User: The target is a CULT domain-containing protein from leafhoppers (Cicadellidae): MCLPINNWNLQFTVLLSIIIITTKLSSEKTPTDYILCRQCGTDVASADSLANLHSPAAVSKTNESLFGLDEVYVQSLINPLHIKFNVVTVLESTCVTSARFWVSDHSWFPGYAWKPCTCSRCRQQLGWAFEPLVSADSLKIRASNKGFYTLILDNIISELVSDQLLIVPQTVTVR

The starting design is an 80-residue minibinder: DILLEILRRMLSEVDDRIEYEIDATKFYMMEYRAGRPKASEEERRRYDRAAARLRREGMERIRPLMEISPRLVELIELLE

Co-folded model of the target and the binder:
């Protein structure tokens, strides 16, 4: 008993074509969301830059649907003043670090030194830049490609959500 | 010449450390300004006490450096 070879070849061809089409359709996604400064609306980071970098110092962690993504890691971190910040982590950001020295004391991420990072337009503190201790010398102004940033969730907003607020009455509170 | 070079390097390191300590305190004061308005009255009192402590501790780290820096300047001037 044999199945026709043409039927098997056709089934494989159709399956391969469906896989190729599905893969191509998946690669043509909606535009990536952007993270904006909540105070002035300046671009801060692409949502593609979000990375789930764990701090062992976090007092709580949640996975949240933010910036068009399903699994954004939000960490609660406490500073030496006992102030709690809810942060997300990004690999790249437009925020500005103007200080000369990286601080190694009280780093939330072991092996990294830090600087505050501020909005390029309105100067609100958006979070911190982190650079490996081995490369965090006084000549390095910004985090290198081996560094990263934390962004204070309360000080940023999704571009897509912000656009919806312009259409929806202001009684709705969103992040 | 070697001694003078060493003294100049030491002075640069002392002055850099003073600036580092000033910057570190400034960074905590930025965080204080970011967090304090959202806080309850009890949290604000706690933040205020912690901020005062951090400023005081920073100054205690700077004080000996501020005493050393002018003595290094004097020694360099004597050898020039």
């Amino acid at each position: 008993m044999c199945l026709p070879i043409n039927n098997w070849n056709l089934q494989f061809t159709v399956l391969l074509s469906i896989i190729i089409i599905t893969t191509k359709l998946s690669s043509e996604k909606t535009p990536t969301d952007y993270i904006l400064c909540r105070q002035c609306g300046t671009d801060v980071a692409s949502a593609d830059s979000l990375a789930n970098l764990h701090s062992p110092a976090a007092v709580s962690k949640t996975n949240e649907s933010l910036f068009g993504l399903d699994e954004v890691y939000v960490q609660s971190l406490i500073n030496p003043l006992h102030i709690k910040f809810n942060v997300v982590t990004v690999l790249e950001s437009t925020c500005v670090t103007s200080a000369r020295f990286w601080v190694s004391d009280h780093s939330w991420f072991p092996g990294y030194a830090w600087k505050p990072c501020t909005c390029s337009r309105c100067r609100q503190q958006l979070g911190w830049a982190f650079e490996p201790l081995v490369s965090a010398d006084s000549l390095k102004i910004r985090a290198s490609n081996k560094g990263f940033y934390t962004l204070i969730l309360d000080n940023i907003i999704s571009e897509l959500v912000s656009d919806q607020l312009l259409i929806v009455p202001q009684t709705v509170t969103v992040r | 010449d070697i001694l003078l070079e060493i003294l100049r390097r030491m002075l640069s390191e002392v002055d850099d450390r003073i600036e580092y300590e000033i910057d570190a305190t400034k960074f905590y004061m930025m965080e204080y300004r970011a967090g304090r308005p959202k806080a309850s009255e009890e949290e604000r009192r706690r933040y205020d006490r912690a901020a005062a402590r951090l400023r005081r501790e920073g100054m205690e780290r700077i004080r000996p450096l501020m005493e050393i820096s002018p003595r290094l300047v004097e020694l360099i001037e004597l050898l020039e």

How does it sit on the target?

Expert: Along the binder's first helix, Asp16 and Glu19 form salt bridges with target Arg100. Binder Tyr20, Ala24, Phe27 and Tyr28 cover a patch including target Phe101, Val103 and Trp114, while Glu31 hydrogen-bonds to target Asn79 and Trp128. The second helix rests against target Pro80 through Ile83. All structures and binding effects here are model predictions, and experiments might show something different.

User: What do Tyr28Asn, Met30Tyr and Glu31Tyr do to the binder?

Expert: This mutant ranks far worse than the parent sequence and has no reliable placement. The substitutions replace side chains that touched target Pro80, Trp114 and Pro116 and bonded to Asn79 and Trp128, but their effects cannot be separated here.

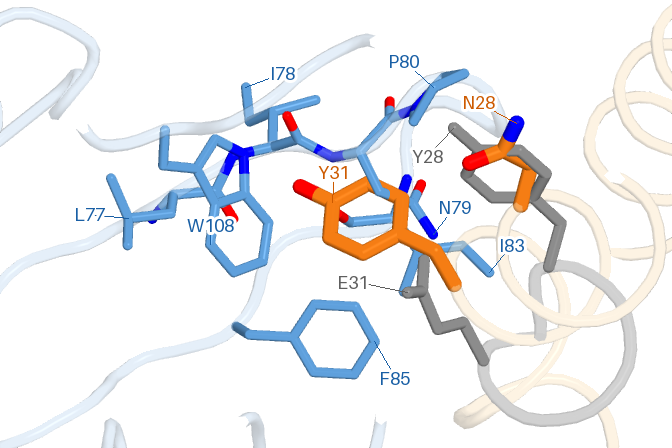
Glu31Tyr and Tyr28Asn are overlaid on the parent pose, with old side chains gray, new ones orange, and target residues including Asn79, Pro80 and Phe85 blue. These views use one predicted model apiece and draw its polar contacts as dashes; only those that persist from model to model count as bonds in the text.

User: What about Asp23Gln, Ala50Lys and Ala51Met?

Expert: Predicted affinity is essentially unchanged. Gln23 bonds to the backbone of target Arg100 and Phe101, which aspartate only grazed, while Lys50 reaches target His82 and Met51 leans on Leu81. The added contacts bring no evident benefit, so the parent sequence stays.

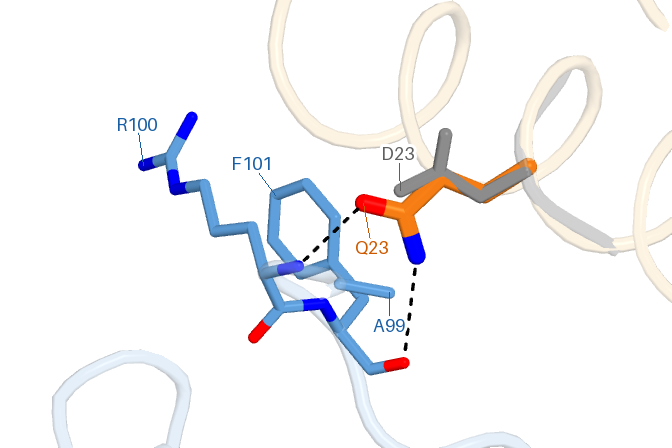
Asp23Gln is shown with target Ala99, Arg100 and Phe101.

User: And Phe27Leu?

Expert: It ranks about the same. Leucine keeps target Ala99, Trp114 and Pro116 but loses Val103, with some contacts shifting elsewhere. A smaller hydrophobic side chain apparently suffices.

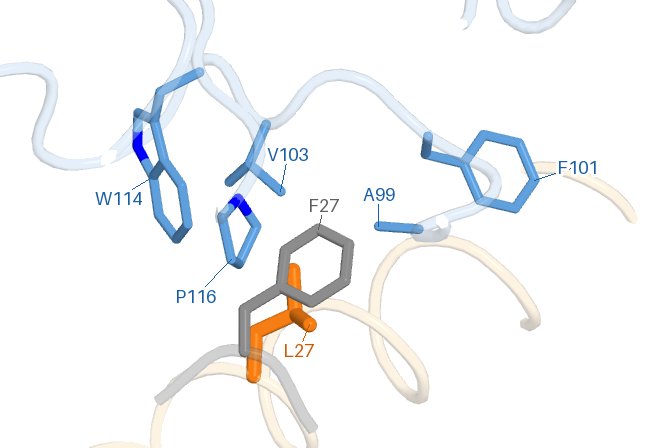
Phe27Leu appears among target Ala99, Val103, Trp114 and Pro116.

User: How does Tyr28Gly fare?

Expert: Predicted affinity falls sharply, and the binding mode becomes uncertain. Glycine removes the ring that lay against target Pro80 and Trp114, and its flexibility may also weaken the helix.

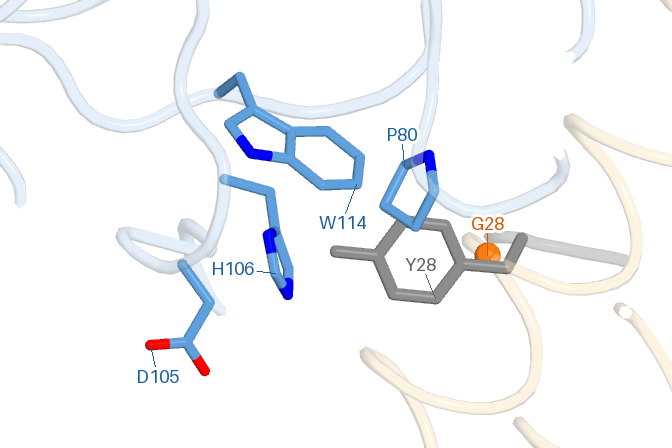
Tyr28Gly is overlaid on the parent pose near target Pro80 and Trp114.

User: What happens with Tyr47Leu?

Expert: The ranking holds steady. Leucine retains target Ile83 but gives up His82, while binder Arg46 gains a bond to the backbone of target Leu81. The ring seems dispensable.

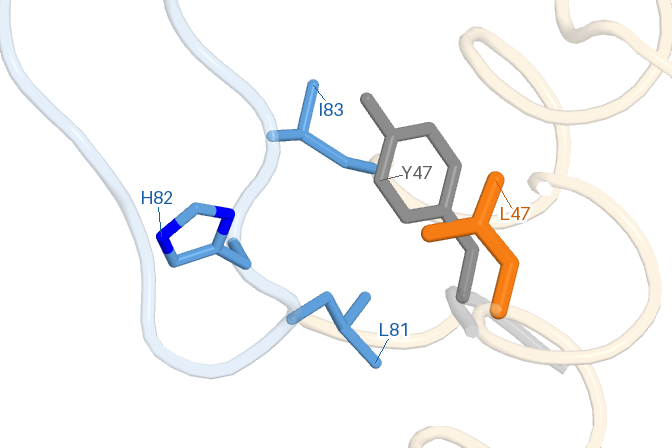
Tyr47Leu is shown beside target Leu81, His82 and Ile83.

User: And the charge reversal Glu19Arg?

Expert: The mutant is predicted to bind about as tightly. Arginine still touches target Phe101, but puts a positive charge beside Arg100, and binder Asp16 loses its salt bridge too. These charge pairs may therefore contribute little.

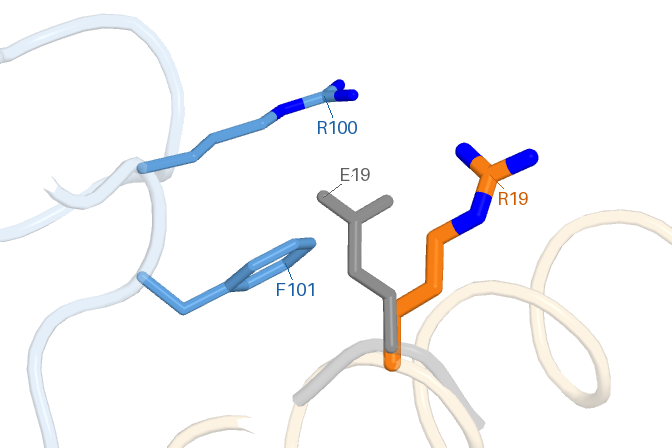
Glu19Arg appears with target Arg100 and Phe101.

User: What about Glu19Asp, Ala50Gly and Leu54Met?

Expert: Together they rank far worse, leaving no dependable pose. The original residues met target Arg100, Phe101, Pro80 and Leu81. Glycine might loosen the second helix where it meets target Leu81, though no substitution is isolated.

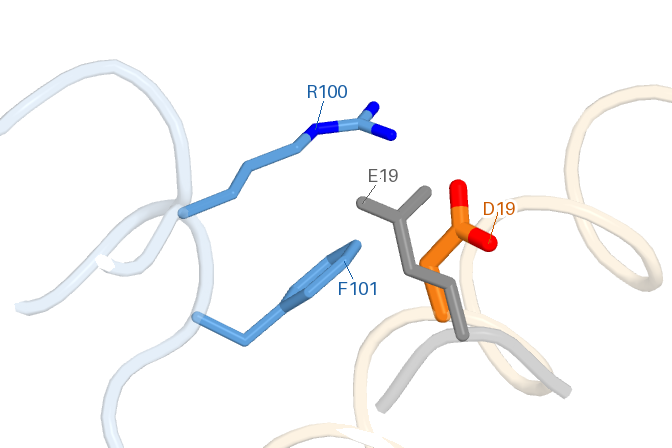
Glu19Asp is overlaid on the parent pose beside target Arg100 and Phe101.

User: What does Glu31Tyr do alone?

Expert: It is predicted to bind far more weakly, with no clear placement. Glutamate bonded to target Asn79 and Trp128 while lying against Phe85. A bulky, uncharged ring probably cannot reproduce that fit, which could be enough to explain the first mutant's result.

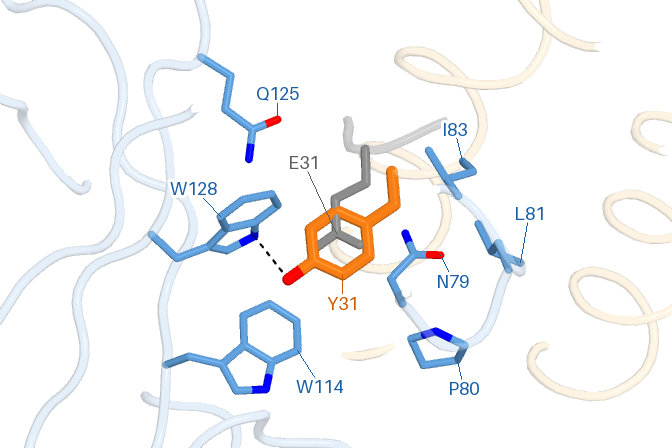
Glu31Tyr is shown with target Asn79, Gln125 and Trp128.

User: And Leu54Phe?

Expert: Predicted affinity hardly moves. Phenylalanine covers target Pro80 and Leu81 as leucine did, so the extra bulk seems to add nothing.

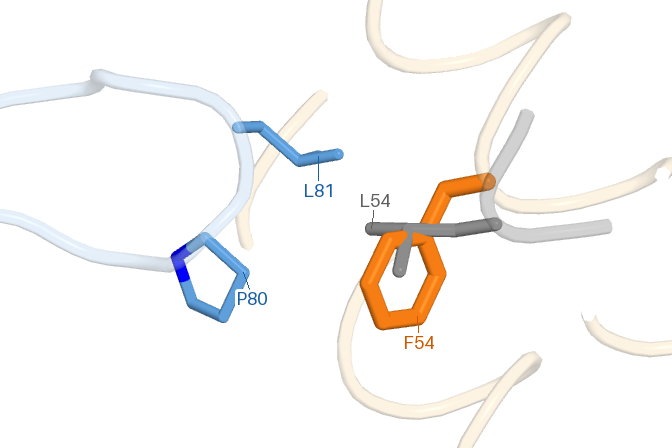
Leu54Phe appears beside target Pro80 and Leu81.

User: How do Ala24Ile, Met30Val and Glu31Lys fare?

Expert: This mutant ranks far worse, and its position on the target is unresolved. Lysine reverses the charge beside target Asn79 and Trp128, a plausible cause. However, the other substitutions put beta-branched residues, less suited to helices, where the binder met target Val103 and Pro116.

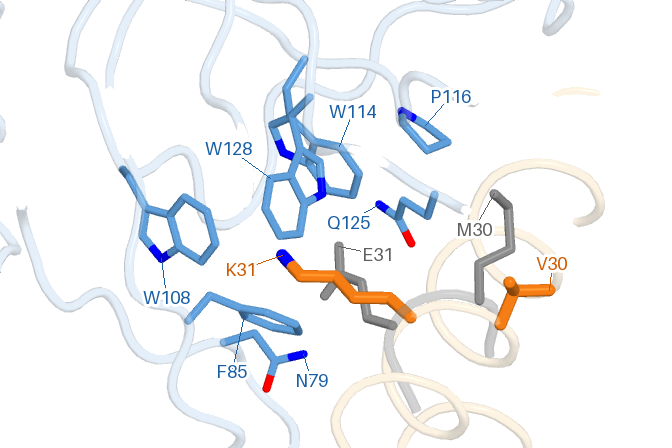
Glu31Lys and Met30Val are overlaid on the parent pose near target Asn79, Pro116 and Trp128.

User: What about Asp16Glu, Phe27Trp and Glu31Asp?

Expert: Predicted affinity falls. Glu16 preserves the salt bridge to target Arg100, and Asp31 keeps glutamate's partners while adding a bond to target Gln125. Trp27 loses target Val103, but so did leucine without penalty, so the contacts do not explain the decline.

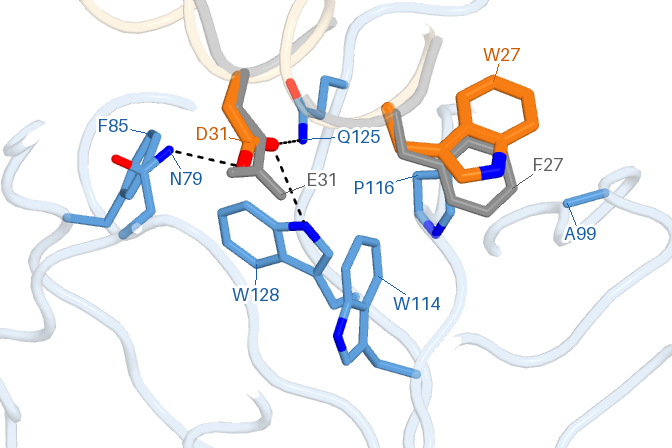
Glu31Asp and Phe27Trp are shown with target Asn79, Trp114, Gln125 and Trp128.

User: And Phe27His?

Expert: It is predicted to bind more weakly. Histidine holds target Trp114 and Pro116 but loses Val103 and Ala99. Since leucine keeps Ala99 and is tolerated, this patch likely prefers a nonpolar partner.

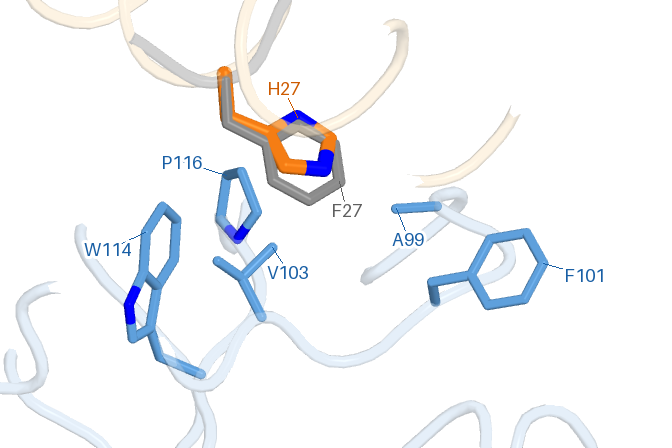
Phe27His appears among target Ala99, Val103, Trp114 and Pro116.

User: What does Tyr20Phe do?

Expert: The mutant ranks worse. The ring still contacts target Phe101 and Val103, but without the hydroxyl it cannot bond to the backbone of Ser104, suggesting that this bond matters.

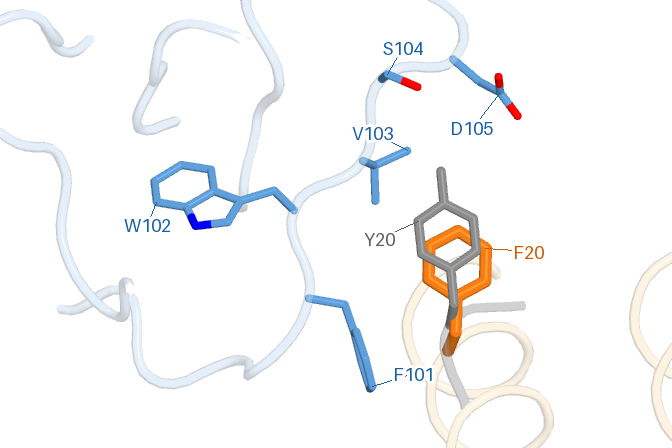
Tyr20Phe is shown with target Phe101, Val103 and Ser104.

User: How about Glu19Leu, Phe27Val and Glu31Tyr?

Expert: Predicted affinity drops steeply, and no trustworthy pose emerges. The acid facing target Arg100 and the ring against Trp114 and Pro116 are gone, but Glu31Tyr causes a large drop alone, so the others need not be responsible.

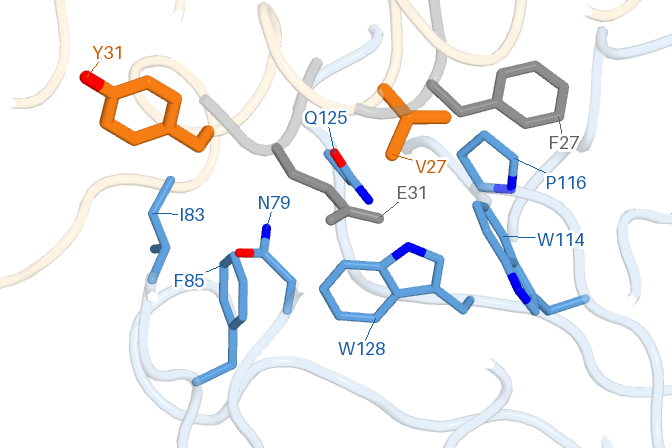
Glu31Tyr and Phe27Val appear with target Asn79, Trp114, Pro116 and Trp128.

User: And Glu31Asp, Tyr32Leu and Arg46Ile?

Expert: This combination ranks worse. Asp31 bonds to target Gln125 and Trp128 but loses Asn79 and Phe85. Leu32 adds target Ile83, while Ile46 gives up arginine's contact with target His82. The losses may outweigh the gains, though no single substitution can be blamed.

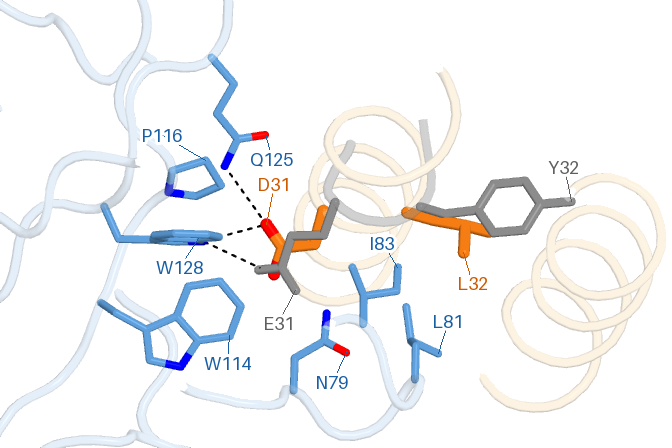
Glu31Asp and Tyr32Leu are shown with target Leu81, Ile83, Gln125 and Trp128.

User: What happens with Ala24Lys?

Expert: It is predicted to bind more tightly and replaces the starting design as the parent sequence. Lysine keeps alanine's contact with target Val103 and extends to form a salt bridge with Asp105. Its hydrocarbon stem and charged tip probably suit these neighbors. Binder Arg53 also gains a bond to the backbone of target Pro80.

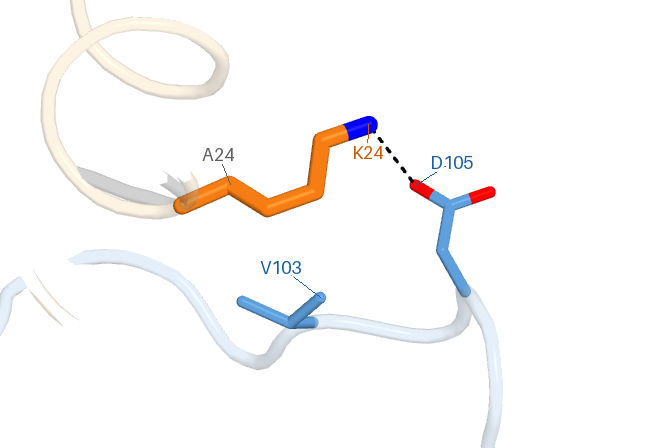
Ala24Lys appears beside target Val103 and Asp105.

User: What about Asp23Ile, Glu31Asp and Leu54Val?

Expert: Predicted affinity rises over the Lys24 parent sequence, and all three are kept. Ile23 settles against target Ala99, Arg100 and Phe101, where aspartate made little contact. Asp31 adds a bond to target Gln125 while retaining Asn79 and Trp128. Val54 keeps target Leu81 but loses Pro80, and binder Lys38 loses its salt bridge to target Asp154. The nonpolar packing at position 23 may help, but it is not isolated, and Glu31Asp also occurs in mutants that rank worse.

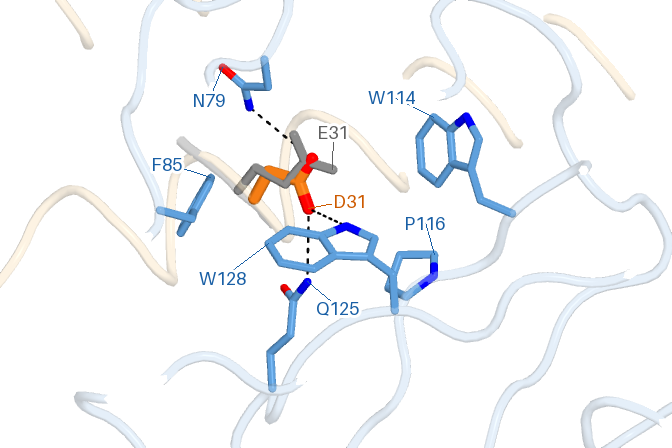
Glu31Asp is shown with target Asn79, Phe85, Gln125 and Trp128.

User: Which design ranks best overall?

Expert: The one carrying Asp23Ile, Ala24Lys, Glu31Asp and Leu54Val ranks far better than the start, with a confidently predicted interface: DILLEILRRMLSEVDDRIEYEIIKTKFYMMDYRAGRPKASEEERRRYDRAAARVRREGMERIRPLMEISPRLVELIELLE

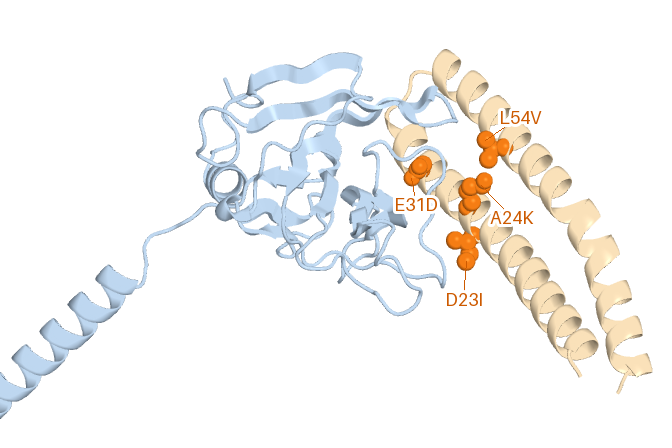
The final complex shows the target in pale blue and the binder in pale orange, with changed side chains as orange spheres.

User: What does this target want from a binder?

Expert: The predictions favor an interface carried by the first helix: tyrosine at binder position 20 to bond with the backbone of target Ser104, phenylalanine or leucine at 27, and the Tyr28 ring against target Pro80 and Trp114. They also favor an acidic residue at 31 facing target Asn79 and Trp128, and lysine at 24 reaching target Asp105. Isoleucine at 23 is supported only together with Asp31 and Val54.

Binder positions 19, 47 and 54 each tolerate the single substitution tried. The predictions argue against phenylalanine at 20, histidine at 27, glycine at 28 and tyrosine at 31, and less directly against lysine at 31.